# A nanobody against a Rhodospirillales CBS domain protein

The target, a CBS domain protein from Rhodospirillales: MRVAEIMTRDVHFLSPDASVQQAARLMAELDVGALPVGEAADLRGILTDRDVLIRVVAQGRDPATTPVAAVMSSDVLTCTGEEPVEAVLLRMESRQVRRVPVLEEGRVVGMLGARAILAVAGKAAADDGGPGGRGPLR

The starting nanobody: QVQLVESGGGLVQAGGSLRLSCAASRSDFSDSNVGWYRQAPGKQRELVADILPSGKAAYADSVKGRFTIARDNAKNTAYLQMNSLKPEDTAVYYCNAIDQRTSRGTLWGQGTQVTVSS

The site combines a target helix, bearing Q21, Q22, R25, L26 and E29, with nearby loops. At the start, the binder's framework residues Y37 and L47 lie against target Q22, its CDR2 loop covers target R25, and its CDR3 loop reaches target H12 and F13. Numbering is sequential along each chain.

All structures and changes in binding here come from computation, not from laboratory measurement. Each step alters the baseline, meaning the best design so far, and is compared with it. Substitutions are always in the binder.

## CDR2, CDR3 and their neighbours

Step 1. What does A58G+S103G do, placing a glycine in both CDR2 and CDR3?

Prediction: The pair outperforms the start in silico and becomes the baseline. Binder A58 rests on target R25, and S103 on target F13, whereas the glycines only graze them. Binder K56 now meets target E29, and I98 shifts from target Q22 to S15. Less favorably, binder N33 loses its hydrogen bond to target Q22, and E46 approaches the like charge of target D62. Removing side chains may let the loops settle differently, but neither glycine can be credited alone.

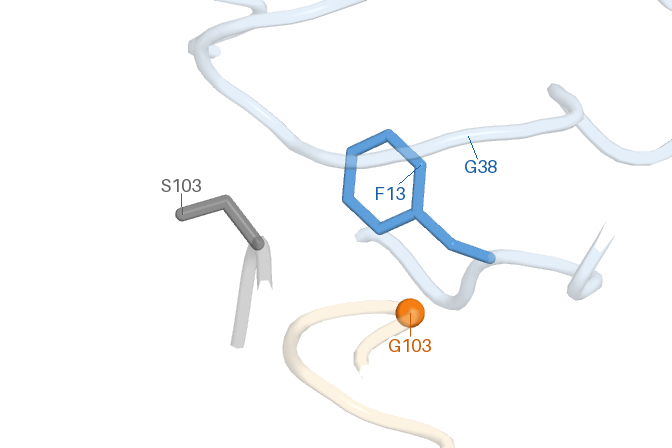
S103G near target F13 and G38, with the old side chain in gray, the new residue in orange and the target in blue. Throughout, dashed lines are the polar contacts of just the one model drawn; the text goes by what most predictions agree on, which may be fewer bonds.

Step 2. How does V34L+L52Y fare, enlarging side chains in CDR1 and CDR2?

Prediction: It is predicted to bind far worse. In the baseline, binder L52 lies against target E29, and V34 skims target Q22. The variant has no reliable placement on the target, so its contacts are unknown. A tyrosine ring may crowd the helix, or leucine at 34 may disturb the nanobody's own packing.

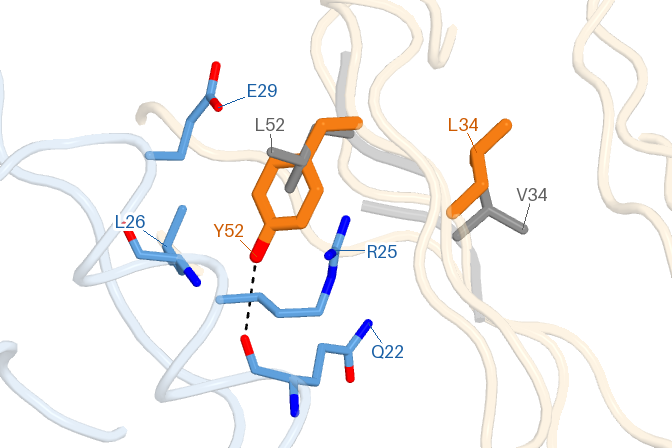
V34L+L52Y with target Q22, R25, L26 and E29.

Step 3. What follows from L52I+G58L, both in CDR2?

Prediction: The design underperforms by a wide margin in silico. Isoleucine moves a branch closer to the backbone where binder L52 meets target E29, while leucine adds bulk beside target R25. Either could spoil the fit against the helix, though no dependable complex emerges to show it.

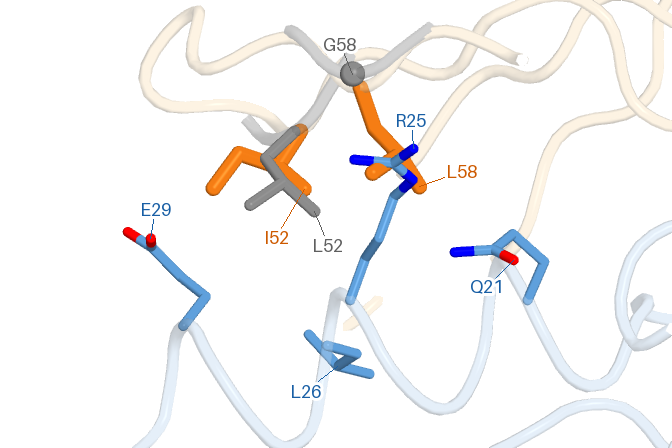
L52I+G58L overlaid on the baseline pose, with target Q21, R25, L26 and E29.

Step 4. What is the effect of G58P+D99N, in CDR2 and CDR3?

Prediction: The pair is predicted to be strongly deleterious, leaving the binding mode uncertain. Proline restricts a backbone that glycine leaves flexible next to target R25. Binder D99 has no lasting target contact, but its charge could help shape CDR3, so proline need not be the cause.

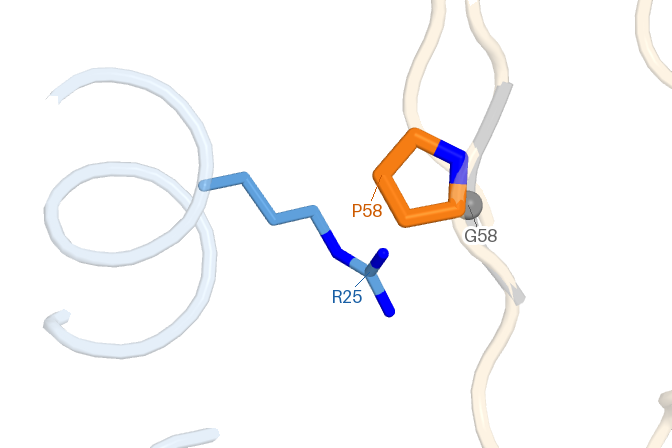
G58P overlaid on the baseline pose beside target R25.

Step 5. How does G58I+I98V compare, adding bulk to CDR2 and trimming CDR3?

Prediction: Much worse binding is predicted. Binder I98 sits against target S15 and A18, and the shorter valine may not reach as well. Isoleucine at 58 may also crowd target R25. Without a trustworthy pose, both remain inferences.

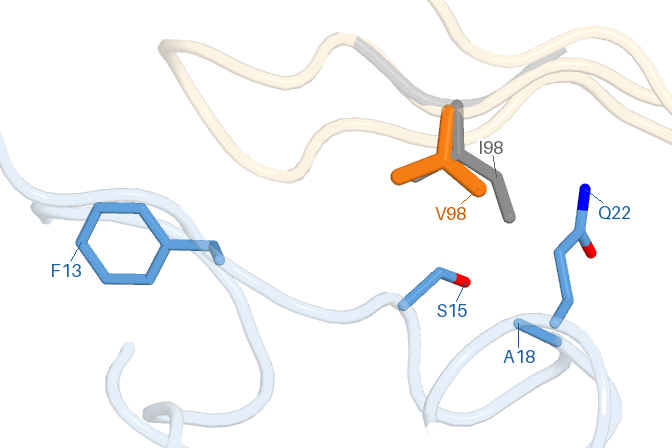
I98V overlaid on the baseline pose, with target F13, S15, A18 and Q22.

Step 6. What happens when D50W+G103L puts hydrophobic side chains in both loops?

Prediction: It underperforms heavily in silico and finds no convincing pose. Binder D50 forms a salt bridge with target R25, a pairing of opposite charges that tryptophan cannot supply. Leucine at 103 also needs room where glycine just brushes target F13, S15, G38 and E39.

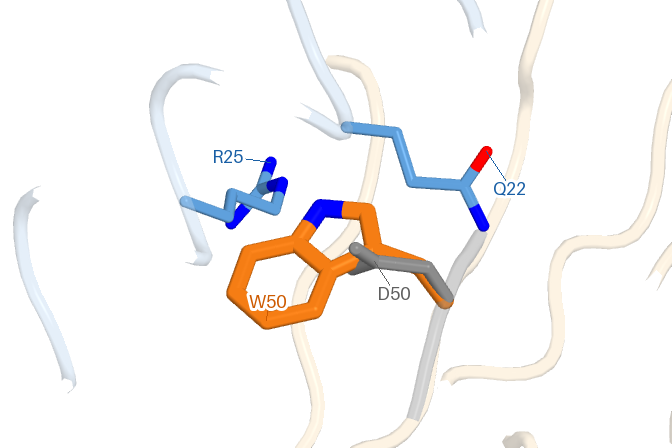
D50W overlaid on the baseline pose, with target Q22 and R25.

Step 7. What about G58A+I98V, which restores the original CDR2 alanine and shortens a CDR3 side chain?

Prediction: The combination is predicted to bind far worse, with no settled placement. Alanine at 58 fits against target R25 in the starting design, which casts some suspicion on valine, shared with step 5, and its shorter reach toward target S15 and A18. Neither substitution is tested alone, however.

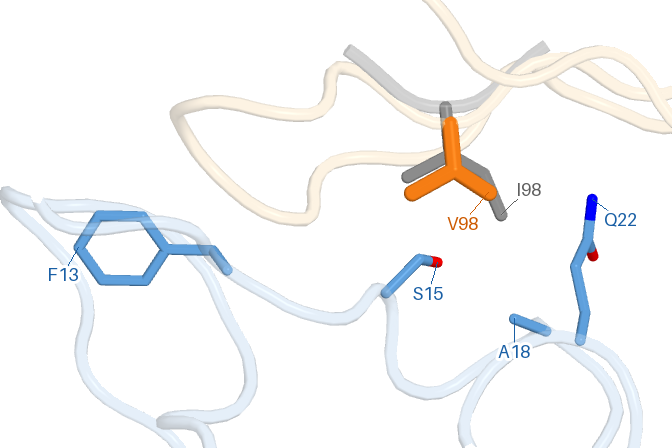
I98V superimposed on the baseline pose near target F13, S15, A18 and Q22.

Step 8. What comes of D50S+R104M, removing a charge from each loop?

Prediction: It underperforms the baseline in silico. The salt bridges from binder D50 to target R25 and from binder R104 to target E39 both vanish, and the nanobody docks differently. S50 now only grazes target A69, and M104 target Q59 and R61. The charge pairs plausibly help orient the binder, though their separate shares are unknown.

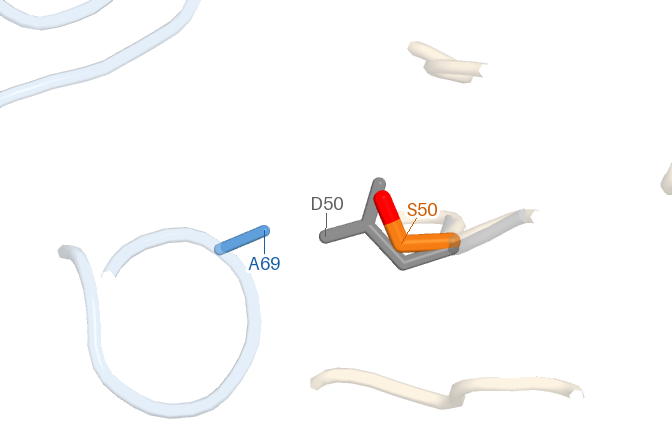
D50S near target A69, with the baseline binder overlaid on the variant's pose.

## CDR1 and CDR2 along the helix

Step 9. What does N33A do on its own in CDR1?

Prediction: On this baseline it is predicted to be strongly deleterious. Binder N33 makes only glancing contact with target Q22, yet with alanine the nanobody cannot be placed reliably. The contacts do not explain so large an effect.

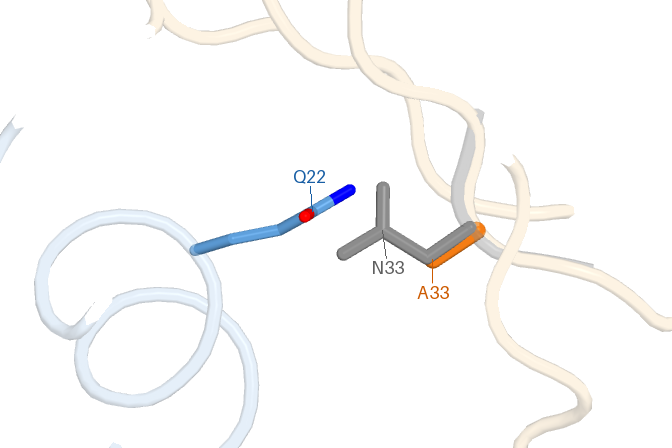
N33A overlaid on the baseline pose beside target Q22.

Step 10. How does CDR2 respond to A57T?

Prediction: The substitution is predicted to be neutral and is not kept. Binder A57 has no persistent target contact, while T57 makes a backbone hydrogen bond with target R25. An extra modelled bond does not necessarily improve a design.

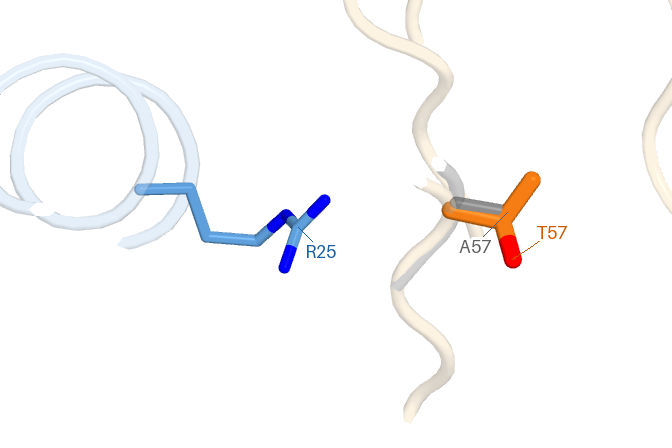
A57T beside target R25.

Step 11. What if S54D adds a negative charge to CDR2?

Prediction: Far worse binding is predicted. Binder S54 lies at the edge of target E29, where a small neutral hydroxyl suits the neighbouring carboxylate. Aspartate would bring two negative charges together. Repulsion is a likely reason, although the variant yields no credible pose to confirm it.

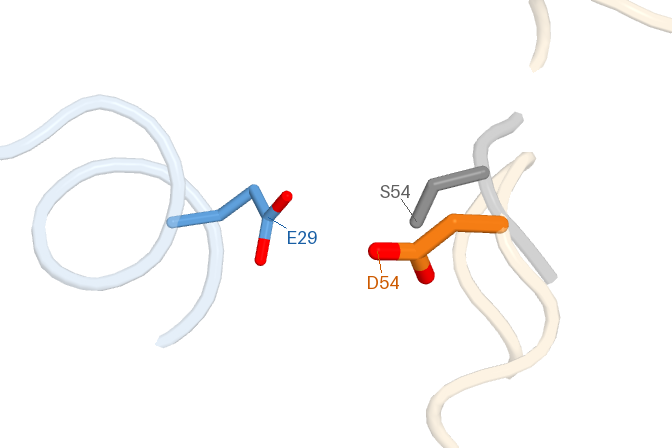
S54D beside target E29.

Step 12. How does V34M+D50E fare, lengthening side chains in CDR1 and CDR2?

Prediction: In silico it greatly underperforms, and its placement is unresolved. Glutamate keeps the charge that binder D50 offers target R25, but its extra carbon may misalign the salt bridge. Alternatively, methionine may fit poorly at 34, near target Q22, as leucine may in step 2.

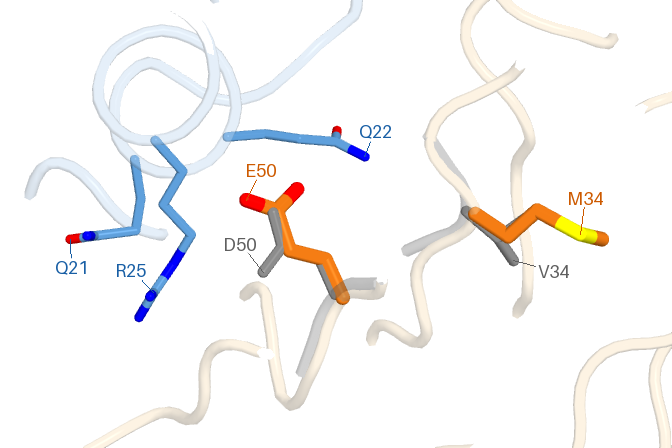
V34M+D50E overlaid on the baseline pose, with target Q21, Q22 and R25.

Step 13. What results from D28I+A57T, in CDR1 and CDR2?

Prediction: The pair is predicted to bind better, and both substitutions enter the baseline. Neither aspartate nor isoleucine at 28 keeps contact with the target, and T57 only skims target R25. Elsewhere, binder Q100 gains a hydrogen bond to target H12, while K56 loses its packing against target E29, and I98 against target A18. Since A57T alone is neutral, D28I appears to make the difference, at least alongside T57. Its effect is presumably indirect, perhaps through loop shape or overall charge.

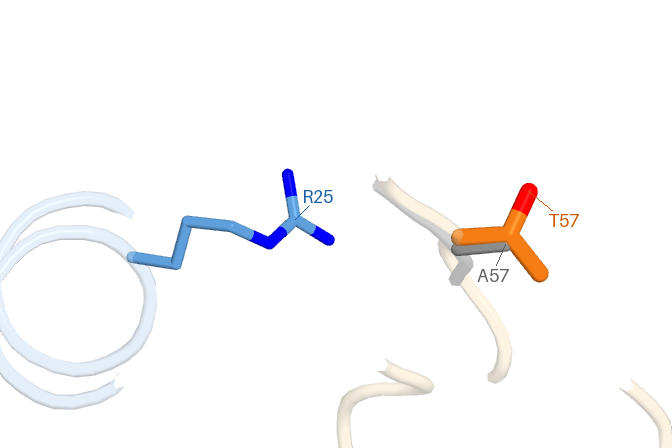
A57T with target R25.

Step 14. What does N33A do in a baseline carrying I28 and T57?

Prediction: Here it is predicted to be neutral, and N33 stays. Binder N33 packs against target Q22, which alanine hardly reaches. Binder D50 picks up contact with that glutamine, while N96 loses its hydrogen bond to it. A hydrogen bond from binder Y37 to target S19 and a salt bridge from binder K56 to target E29 also go. The contrast with step 9 shows how much a predicted effect can depend on the surrounding sequence.

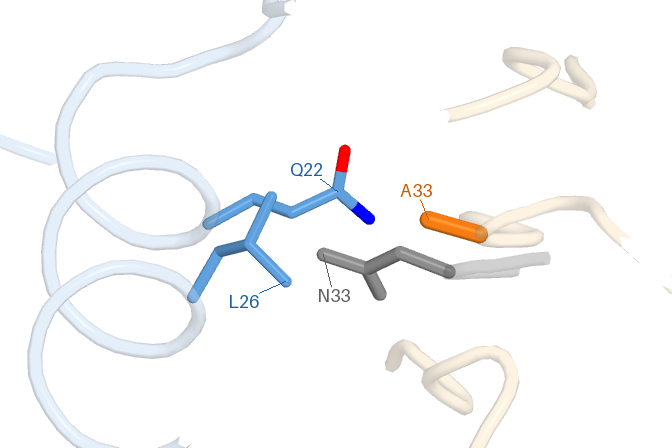
N33A with target Q22 and L26.

Step 15. What is the effect of G35S, at the end of CDR1?

Prediction: It is predicted to be highly deleterious. Binder G35 lightly touches target Q22, and the serine variant has no dependable pose. Because even this small side chain is costly by itself, space at this position is probably tight.

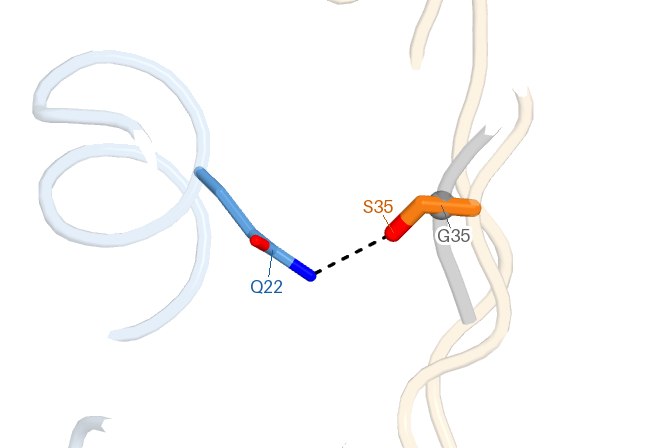
G35S beside target Q22.

## CDR3 and the glycines around the interface

Step 16. How does G35L+G103S compare, replacing glycines in CDR1 and CDR3?

Prediction: It underperforms severely in silico, with no clear binding mode. Serine at 103 is accommodated against target F13 in the starting design, whereas position 35, near target Q22, does not tolerate even serine. Leucine is therefore the likelier cause, though this step does not isolate it.

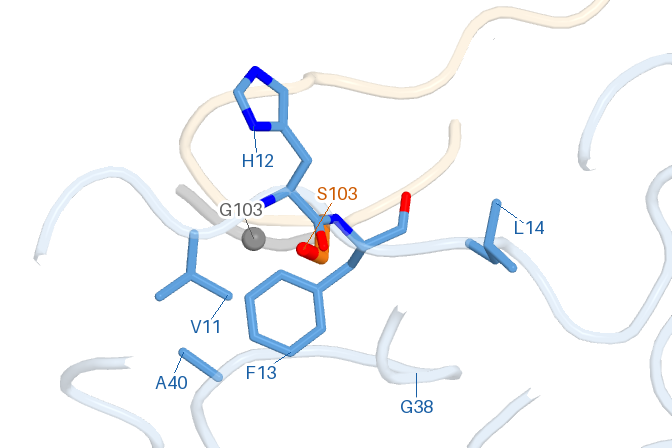
G103S overlaid on the baseline pose, with target residues including H12, F13, G38 and A40.

Step 17. What happens with G58D+G105P, in CDR2 and CDR3?

Prediction: The variant is predicted to bind much worse. Aspartate at 58 could in principle pair with target R25, but no reliable complex forms in the model. The side chain may lack room, or proline may distort CDR3 where G105 brushes target S15.

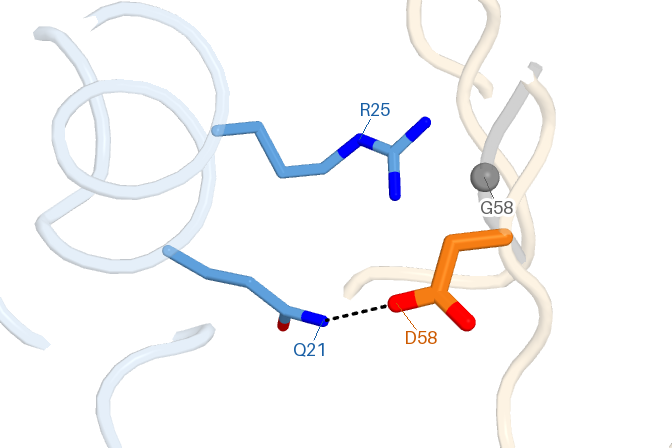
G58D with target Q21 and R25.

Step 18. What does Q100V do, exchanging a polar CDR3 side chain for a hydrophobic one?

Prediction: It is predicted to be beneficial and joins the baseline. Binder Q100 lies against target H12 and hydrogen bonds to it. Valine gives up that bond but keeps the packing, adds contact with target L26, and makes a backbone-to-backbone hydrogen bond with target F13. Binder T102 gains a similar bond with target A40, while Y37 loses a hydrogen bond to target S19. A compact nonpolar side chain seems to suit this patch, letting CDR3 pair with the target's backbone.

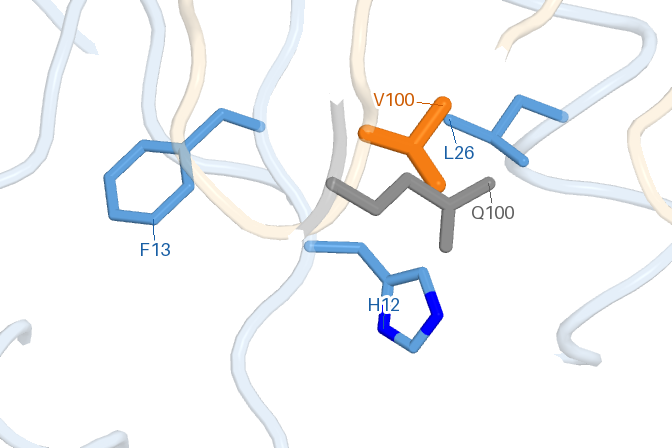
Q100V with target H12, F13 and L26.

## The whole interface

The best design carries D28I+A57T+A58G+Q100V+S103G. It far outperforms the start in silico, and its interface is modelled with confidence.

Its sequence: QVQLVESGGGLVQAGGSLRLSCAASRSIFSDSNVGWYRQAPGKQRELVADILPSGKTGYADSVKGRFTIARDNAKNTAYLQMNSLKPEDTAVYYCNAIDVRTGRGTLWGQGTQVTVSS

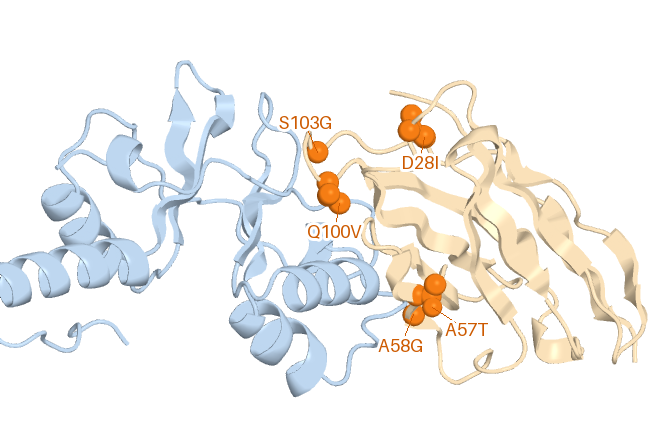
The final complex, with the target pale blue, the binder pale orange and side chains that differ from the start as orange spheres.

The predictions favor a binder that surrounds target Q22, with hydrogen bonds from Y37 and N96 and packing from L47 and N33. Of these, only N33 is varied, and its importance depends on context. They also favor complementary charges: binder D50 against target R25 and R104 against target E39, joined in the final model by R101 against target D10.

Nonpolar side chains of modest size complete the fit. The clearest case is valine at binder position 100, against target H12 and L26. Binder L52 on the helix and I98 on target S15 also look worth keeping, though they are changed only in pairs. Isoleucine at 28, together with T57, appears to help indirectly.

The predictions favor keeping glycine at binder position 35 and, less certainly, at 58, 103 and 105, along with valine at 34. Position 54 suits a neutral serine, which hydrogen bonds to target E29 in the final model. They argue against an acid at that position, against added bulk at the glycines, and against removing the salt bridges at binder positions 50 and 104 together.